The target is an outer membrane efflux family protein: MDQAQCSIGANQMNYSILAETELNQKISLFQKAVEAYVLNRTLENSMALAKAKAELAAFVLRGV

The starting binder is a nanobody, numbered sequentially along its chain: EVQLVESGGGLVQPGRSLTLSCAASGFTVSTYVMGWYRQAPGKQRELVAAIFRDFTLYADSVKGRFTISRDNAKNSIYLQMNSLRPEDTALYYCAARAVASSSHYWGQGTQVTVSS

Predicted complex (target, then binder):
């Protein structure tokens, strides 16, 4: 993005990009945890899945 | 103007099913975090189910019984509620949040009562 052309709009665009990136990262972590648990149902994988789900729930609940 | 209009609530016997609908206007449901919340008398409002992009999330108390879905052509979300229990009795709200926002838009709610 060309910073010289969008001083104020770039700040709002950057916040939106960061929020989308954060959400995508949490979704990816959850999907990977599900895949790992499906392949091998250990306590370690179950706990990782629970943690990833809790982080997505917290993201969904922001401002509630 | 953003509006969310819930419908489909009612009085049903335990073990029966209901489908809730939420019609949205003023934004596109596919680009928002959409969810169903419920509040029983004397309790805090709780998340029931959420849908965003290709992902769905359910409260443990409803997993396996409830299904959230989205119809982009109708700009709507739904909650299929199967095997209803008296504990599911609550006012059910549709809510929407843009990913970058910390504020939710709320509907007026639709009452679900599960009783013999």
């Amino acid at each position: 993005m060309d910073q010289a052309q969008c001083s104020i709009g770039a700040n709002q665009m950057n916040y939106s990009i960061l929020a989308e990136t954060e959400l995508n990262q949490k979704i990816s972590l959850f999907q990977k945890a599900v895949e790992a648990y499906v392949l091998n149902r250990t306590l370690e994988n179950s706990m990782a899945l629970a943690k990833a789900k809790a982080e997505l729930a917290a993201f969904v609940l922001r401002g509630v | 103007e953003v509006q969310l209009v819930e419908s489909g609530g009612g009085l049903v016997q335990p073990g029966r099913s209901l489908t809730l609908s939420c019609a949205a206007s003023g934004f596109t449901v596919s680009t928002y975090v959409m969810g169903w919340y419920r509040q029983a008398p004397g309790k805090q409002r709780e998340l029931v189910a959420a849908i965003f992009r290709d992902f769905t999330l359910y409260a443990d108390s409803v997993k396996g019984r409830f299904t959230i879905s989205r119809d982009n052509a109708k700009n709507s979300i739904y909650l299929q509620m199967n095997s209803l229990r008296p504990e599911d009795t609550a006012l059910y709200y549709c809510a929407a949040r843009a990913v970058a926002s910390s504020s939710h838009y709320w509907g007026q709610g639709t009452q679900v009562t599960v009783s013999s």

All structures and binding effects reported here are predicted, not measured.

The first variant is F55L/S102R. In the starting design, which serves as the incumbent, F55 of CDR2 rests against target F30 and L56, while S102 of CDR3 only grazes target R62 and G63. Benchmarked against the incumbent, the variant ranks lower for predicted binding. It yields no reliable pose. Leucine may cover the hydrophobic patch less fully than an aromatic ring, but the two substitutions cannot be judged separately.

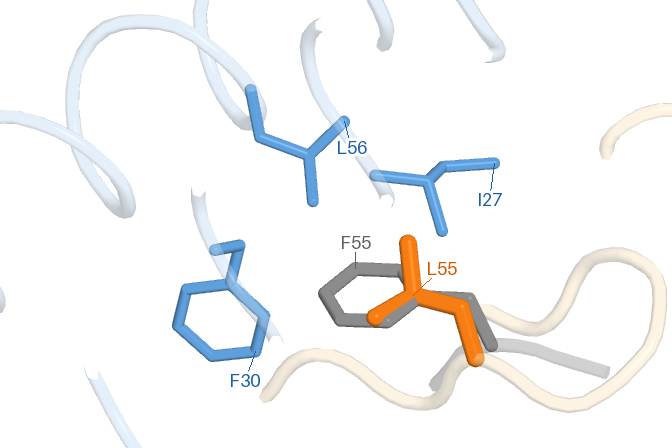
F55L near target I27, F30 and L56, with the old side chain in gray, the new one in orange and target residues in blue. Each close-up shows one of several predicted models, with close polar atoms joined by dashes; the description keeps to bonds found in a majority of the models.

R97W replaces a CDR3 arginine that hydrogen-bonds to the backbone of target F59 and V60 and lies against F59. The substitution is expected to leave the strength of the complex about unchanged, and the incumbent stays. The nanobody adopts a different pose, with W97 against target I27. New hydrophobic contact may offset the lost hydrogen bonds, so the tie does not show that tryptophan can do arginine's job.

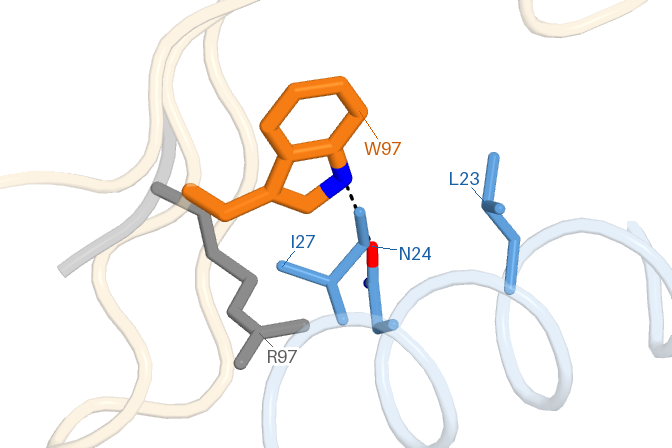
R97W near target L23, N24 and I27, with the old binder laid onto the new pose.

R97P puts proline in place of the same arginine, the hydrogen-bond donor to target F59 and V60. The bottom line is poorer predicted binding. No dependable placement emerges. Proline cannot donate those bonds, offers little of tryptophan's compensating surface and may distort the base of CDR3.

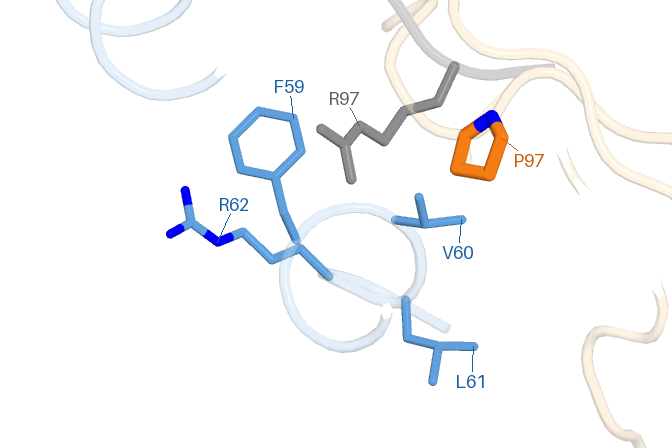
R97P laid onto the earlier pose, beside target F59, V60, L61 and R62.

H104Q changes a CDR3 histidine that hydrogen-bonds to the backbone of target V60 and touches target V64. There is reason to expect that it makes binding much weaker. The variant has no well-defined pose. Glutamine can also form hydrogen bonds, which suggests that the flat, rigid ring is what the position misses.

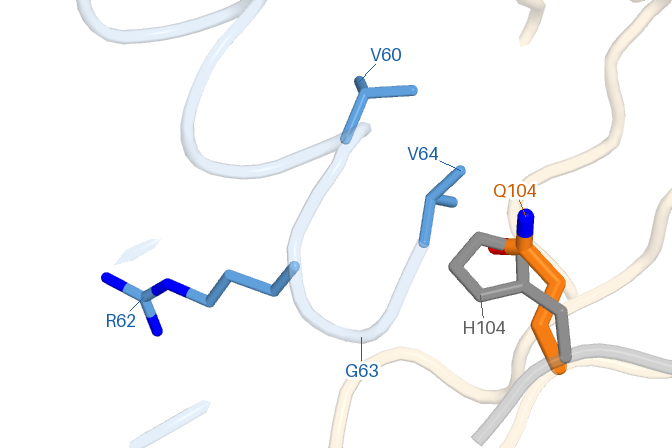
H104Q laid onto the earlier pose, beside target V60, R62, G63 and V64.

V99W/A100S alters neighbors in CDR3. V99 sits among target A19, E20, L23 and F59, while A100 touches target Y15 and S16 and makes a backbone hydrogen bond to Y15. For this variant, binding is predicted to deteriorate. Its contacts cannot be assigned with confidence. Tryptophan may be too large for the space valine fills, though the more polar serine could also contribute.

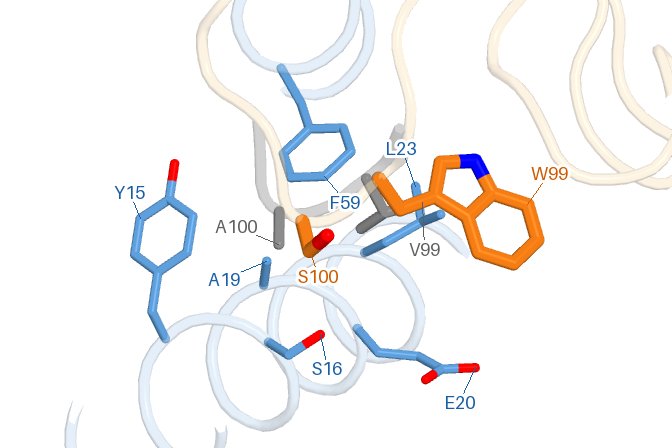
V99W/A100S with target Y15, S16, A19, E20, L23 and F59.

H104W exchanges the histidine that contacts target V60 and V64 for a larger ring system. Against the incumbent, it ranks higher for predicted binding and becomes the new incumbent. W104 lies across target L61, G63 and V64 and hydrogen-bonds to the backbone of target R62. Elsewhere, binder L47 and A50 lose contact with target V60, and binder R97 shifts its packing from target F59 to R62. The indole probably suits the target's C-terminal tail because it pairs a hydrogen-bond donor with a broad face, which glutamine lacks.

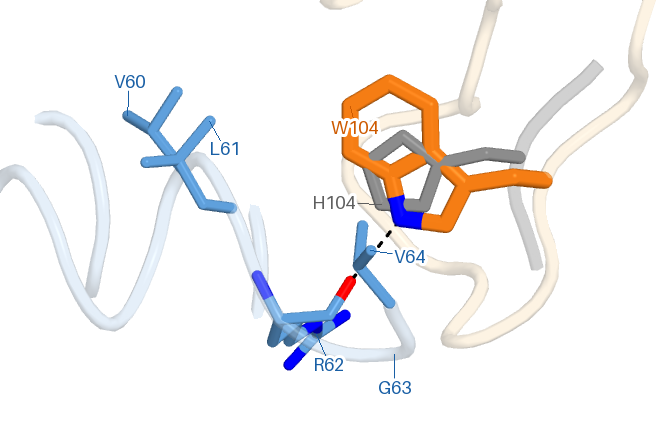
H104W with target V60, L61, R62, G63 and V64.

S103G, made on the H104W background, removes a CDR3 side chain that has no persistent contact with the target. It is expected to leave the complex about as strong as before and is not carried forward. Glycine makes no lasting contact either, so the position appears to contribute little.

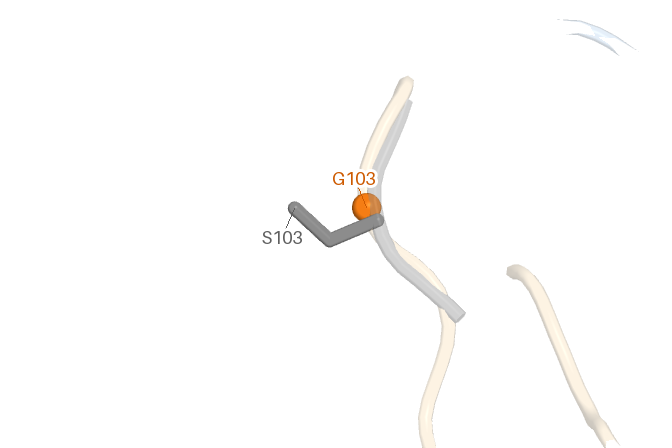
S103G, with no target residue close enough to be drawn.

R97I puts a branched hydrocarbon at position 97. In the incumbent, the arginine bonds to the backbone of target F59 and V60 and leans on target R62 despite their shared positive charge. The bottom line is far poorer predicted binding. No trustworthy pose results. Any relief from repulsion seems outweighed by the loss of hydrogen bonds, and isoleucine shows no sign of supporting an alternative pose as tryptophan does.

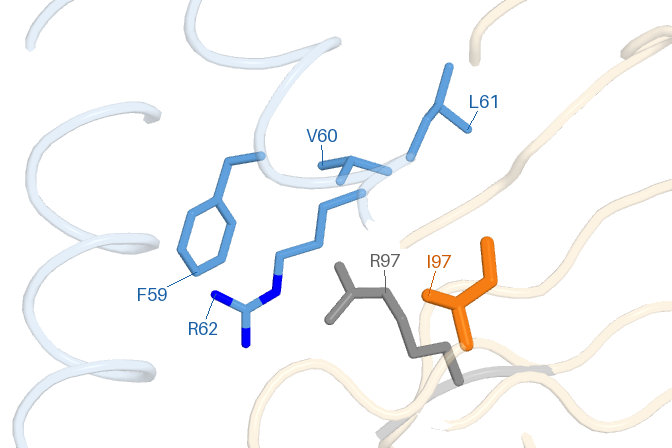
R97I laid onto the earlier pose, beside target F59, V60, L61 and R62.

R53N shortens a CDR2 arginine that forms a salt bridge with target E20, hydrogen-bonds to target N24 and runs along target L23 and I27. There is reason to expect much weaker binding. The complex has no clear modelled arrangement. Asparagine is polar but uncharged, and is probably too short to span the same stretch of helix.

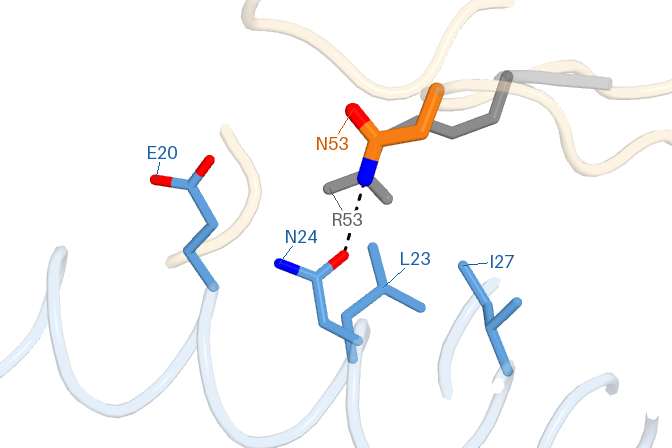
R53N with target E20, L23, N24 and I27.

L57N/R97N introduces two small amides. L57 of CDR2 touches target A57 and L61, and binder R97 holds the backbone of target F59 and V60. For this variant, predicted binding deteriorates sharply. Neither asparagine can be placed reliably. Losing a hydrophobic contact and losing arginine's reach are both plausible costs, but their shares are unknown.

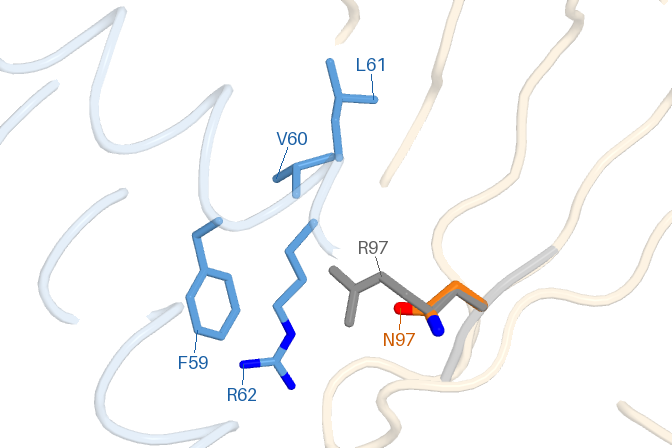
R97N laid onto the earlier pose, beside target F59, V60, L61 and R62.

R53F puts an aromatic ring where the CDR2 arginine meets target E20, L23, N24 and I27. Compared with the incumbent, it ranks far lower for predicted binding. The pose is again uncertain. Phenylalanine could in principle cover target L23 and I27 but cannot bond to E20 or N24, so hydrophobic bulk alone seems insufficient.

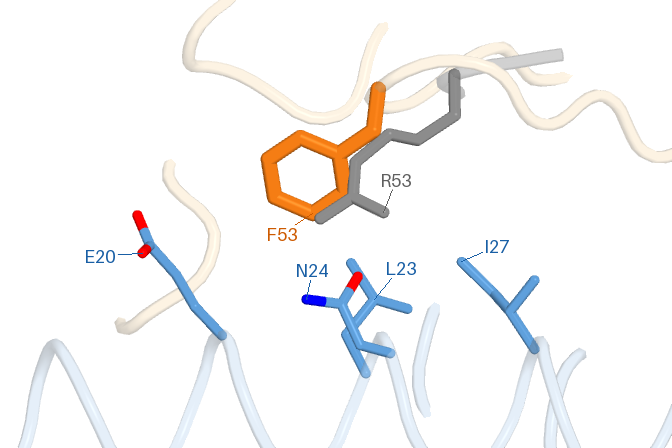
R53F with target E20, L23, N24 and I27.

L57V/V99E trims the leucine that touches target A57 and L61 and adds a charge to CDR3. There, V99 contacts target A19, E20, L23 and F59 and makes a backbone hydrogen bond to target R62. The pair is expected to weaken the complex. V57 reaches only target A57. E99 keeps target L23 and the bond to R62, but loses the other packing and sits near the negative charge of target E20. Binder R97 also loses its bond to target F59. Reduced packing and charge repulsion probably both count.

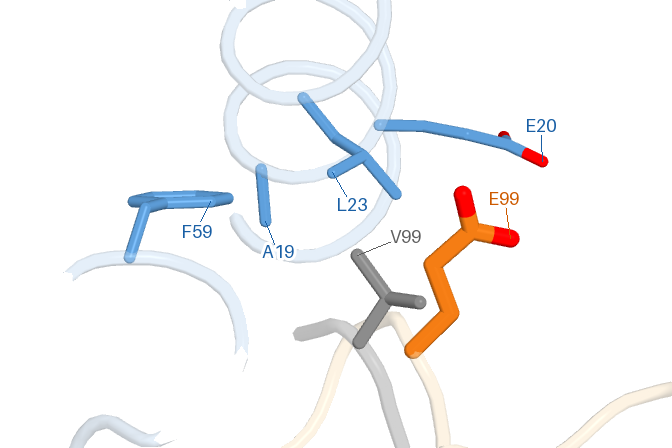
V99E with target A19, E20, L23 and F59.

V99I/S102R adds a carbon to the valine nestled among target A19, E20, L23 and F59, and replaces the serine that skims target R62 and G63. The bottom line is improved predicted binding, and both substitutions join H104W in the incumbent. I99 keeps all of valine's contacts and may fill the site more snugly. R102 lies against target R62, where packing may compensate for the like charges. Neither can be credited alone, and S102R also appears in the lower-ranked F55L/S102R.

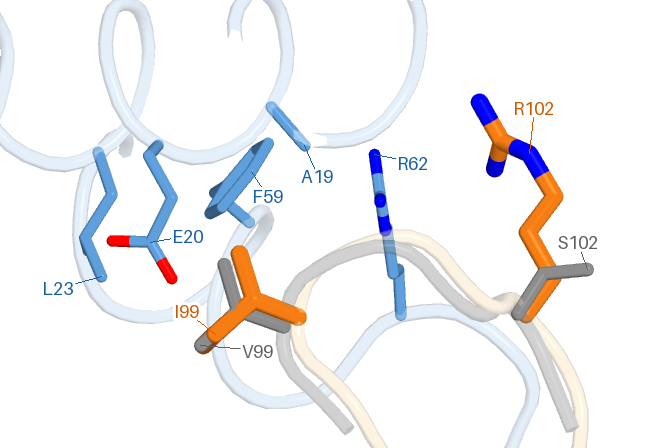
V99I/S102R with target A19, E20, L23, F59 and R62.

R53M substitutes a long, neutral side chain for the arginine, which in this incumbent pairs with target E20, bonds to N24 and touches L23. There is reason to expect that it makes binding weaker. The pose changes, and binder M53 meets target F30 and K53 instead. As with asparagine and phenylalanine, the likely deficit is the charged, hydrogen-bonding tip, which may help to hold CDR2 in register.

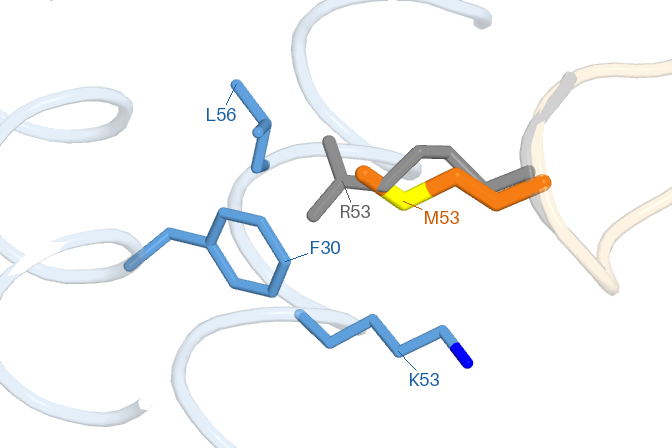
R53M near target F30, K53 and L56, with the old binder laid onto the new pose.

A50L/I99Y enlarges two side chains. A50 of CDR2 makes only glancing contact with target L61, and binder I99 occupies the site lined by target A19, E20, L23 and F59. For this variant, binding is predicted to deteriorate greatly. No convincing pose is found. Together with V99W/A100S, this suggests that large aromatics crowd position 99, although a second substitution clouds each comparison.

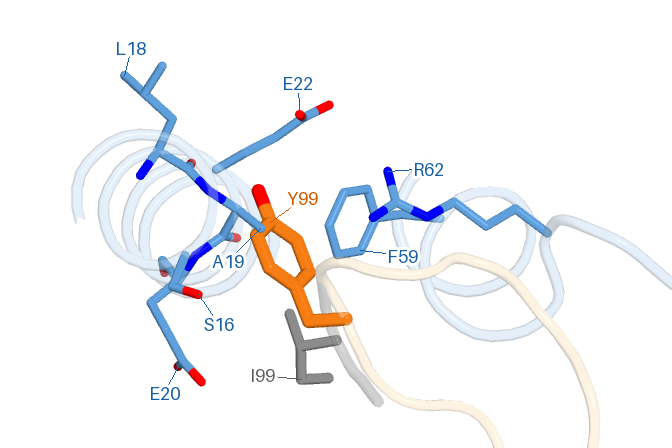
I99Y laid onto the earlier pose, near target residues including A19, E20, F59 and R62.

F52V shrinks a CDR2 residue that contacts target L23, L56 and V60. Benchmarked against the incumbent, it ranks higher for predicted binding and is carried forward. V52 touches only target L23. Binder R97 no longer presses on target R62 or sits close to its charge, and binder I99 loses its backbone bond to R62. The contacts, mostly losses, do not readily explain the gain. A smaller residue may let the loops settle with less crowding and repulsion.

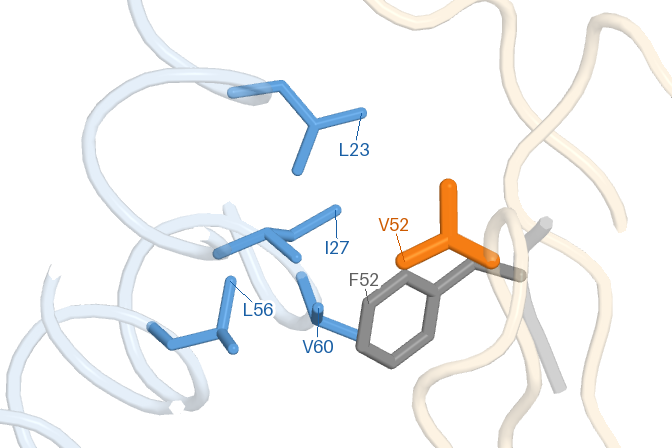
F52V with target L23, I27, L56 and V60.

R53Y/R97M replaces two binder arginines. R53 now lies along target L23 and I27 and bonds to N24, while R97 bonds to the backbone of target F59, V60 and R62. The pair is expected to weaken the complex severely, and the incumbent stays. The variant cannot be positioned with confidence. Methionine cannot supply those side-chain hydrogen bonds and tyrosine probably mimics arginine poorly, so either could be responsible.

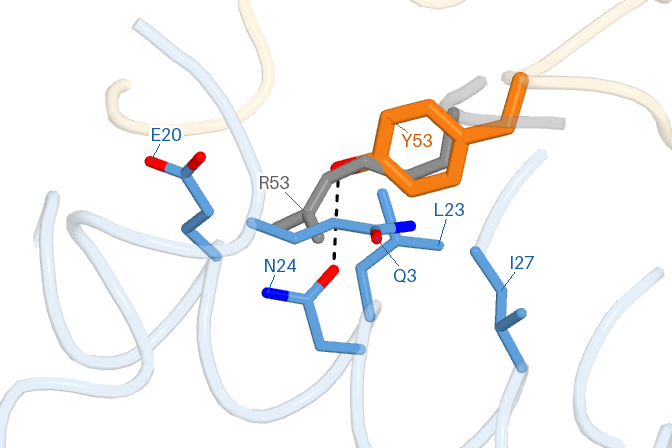
R53Y with target Q3, E20, L23, N24 and I27.

The best design overall is F52V/V99I/S102R/H104W. It ranks far above the start for predicted binding, and its interface is modelled with moderate confidence.

Its sequence is: EVQLVESGGGLVQPGRSLTLSCAASGFTVSTYVMGWYRQAPGKQRELVAAIVRDFTLYADSVKGRFTISRDNAKNSIYLQMNSLRPEDTALYYCAARAIASRSWYWGQGTQVTVSS

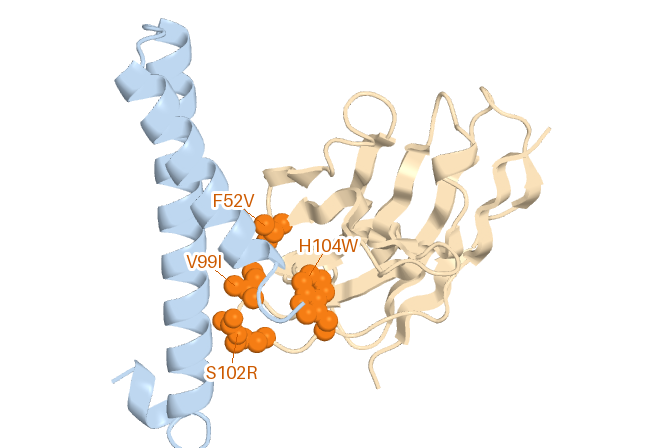
The whole final complex, with the target in pale blue, the binder in pale orange and the side chains of F52V/V99I/S102R/H104W as orange spheres.

The predictions favor a binder that covers the target's hydrophobic helical surface and hydrogen-bonds to the backbone near its C-terminus. In CDR3, that means a broad aromatic at 104, with tryptophan spanning target L61, G63 and V64, and arginine at 97 to reach the backbone of target F59, V60 and R62. Position 99 appears to suit a branched aliphatic residue against target A19, E20, L23 and F59. Arginine at 102 is favored only in combination with I99, and position 103 accepts serine or glycine.

In CDR2, the predictions favor arginine at 53, with its stem along target L23 and I27 and its tip at N24, and valine over phenylalanine at 52. Binder F55 covers target F30, L56 and V60, and binder L57 covers target A57 and L61, though the case for keeping these two rests on paired substitutions. Binder V33, Y37 and L47 add contacts with target V60, V64 and L61, respectively, and are not varied.

The changes to avoid are replacing R53, putting glutamine at 104 and replacing R97, where only tryptophan holds level, and in a different pose. Paired substitutions also argue, less firmly, against smaller residues at 55 and 57, and against a bulky aromatic or a negative charge at 99, next to target E20.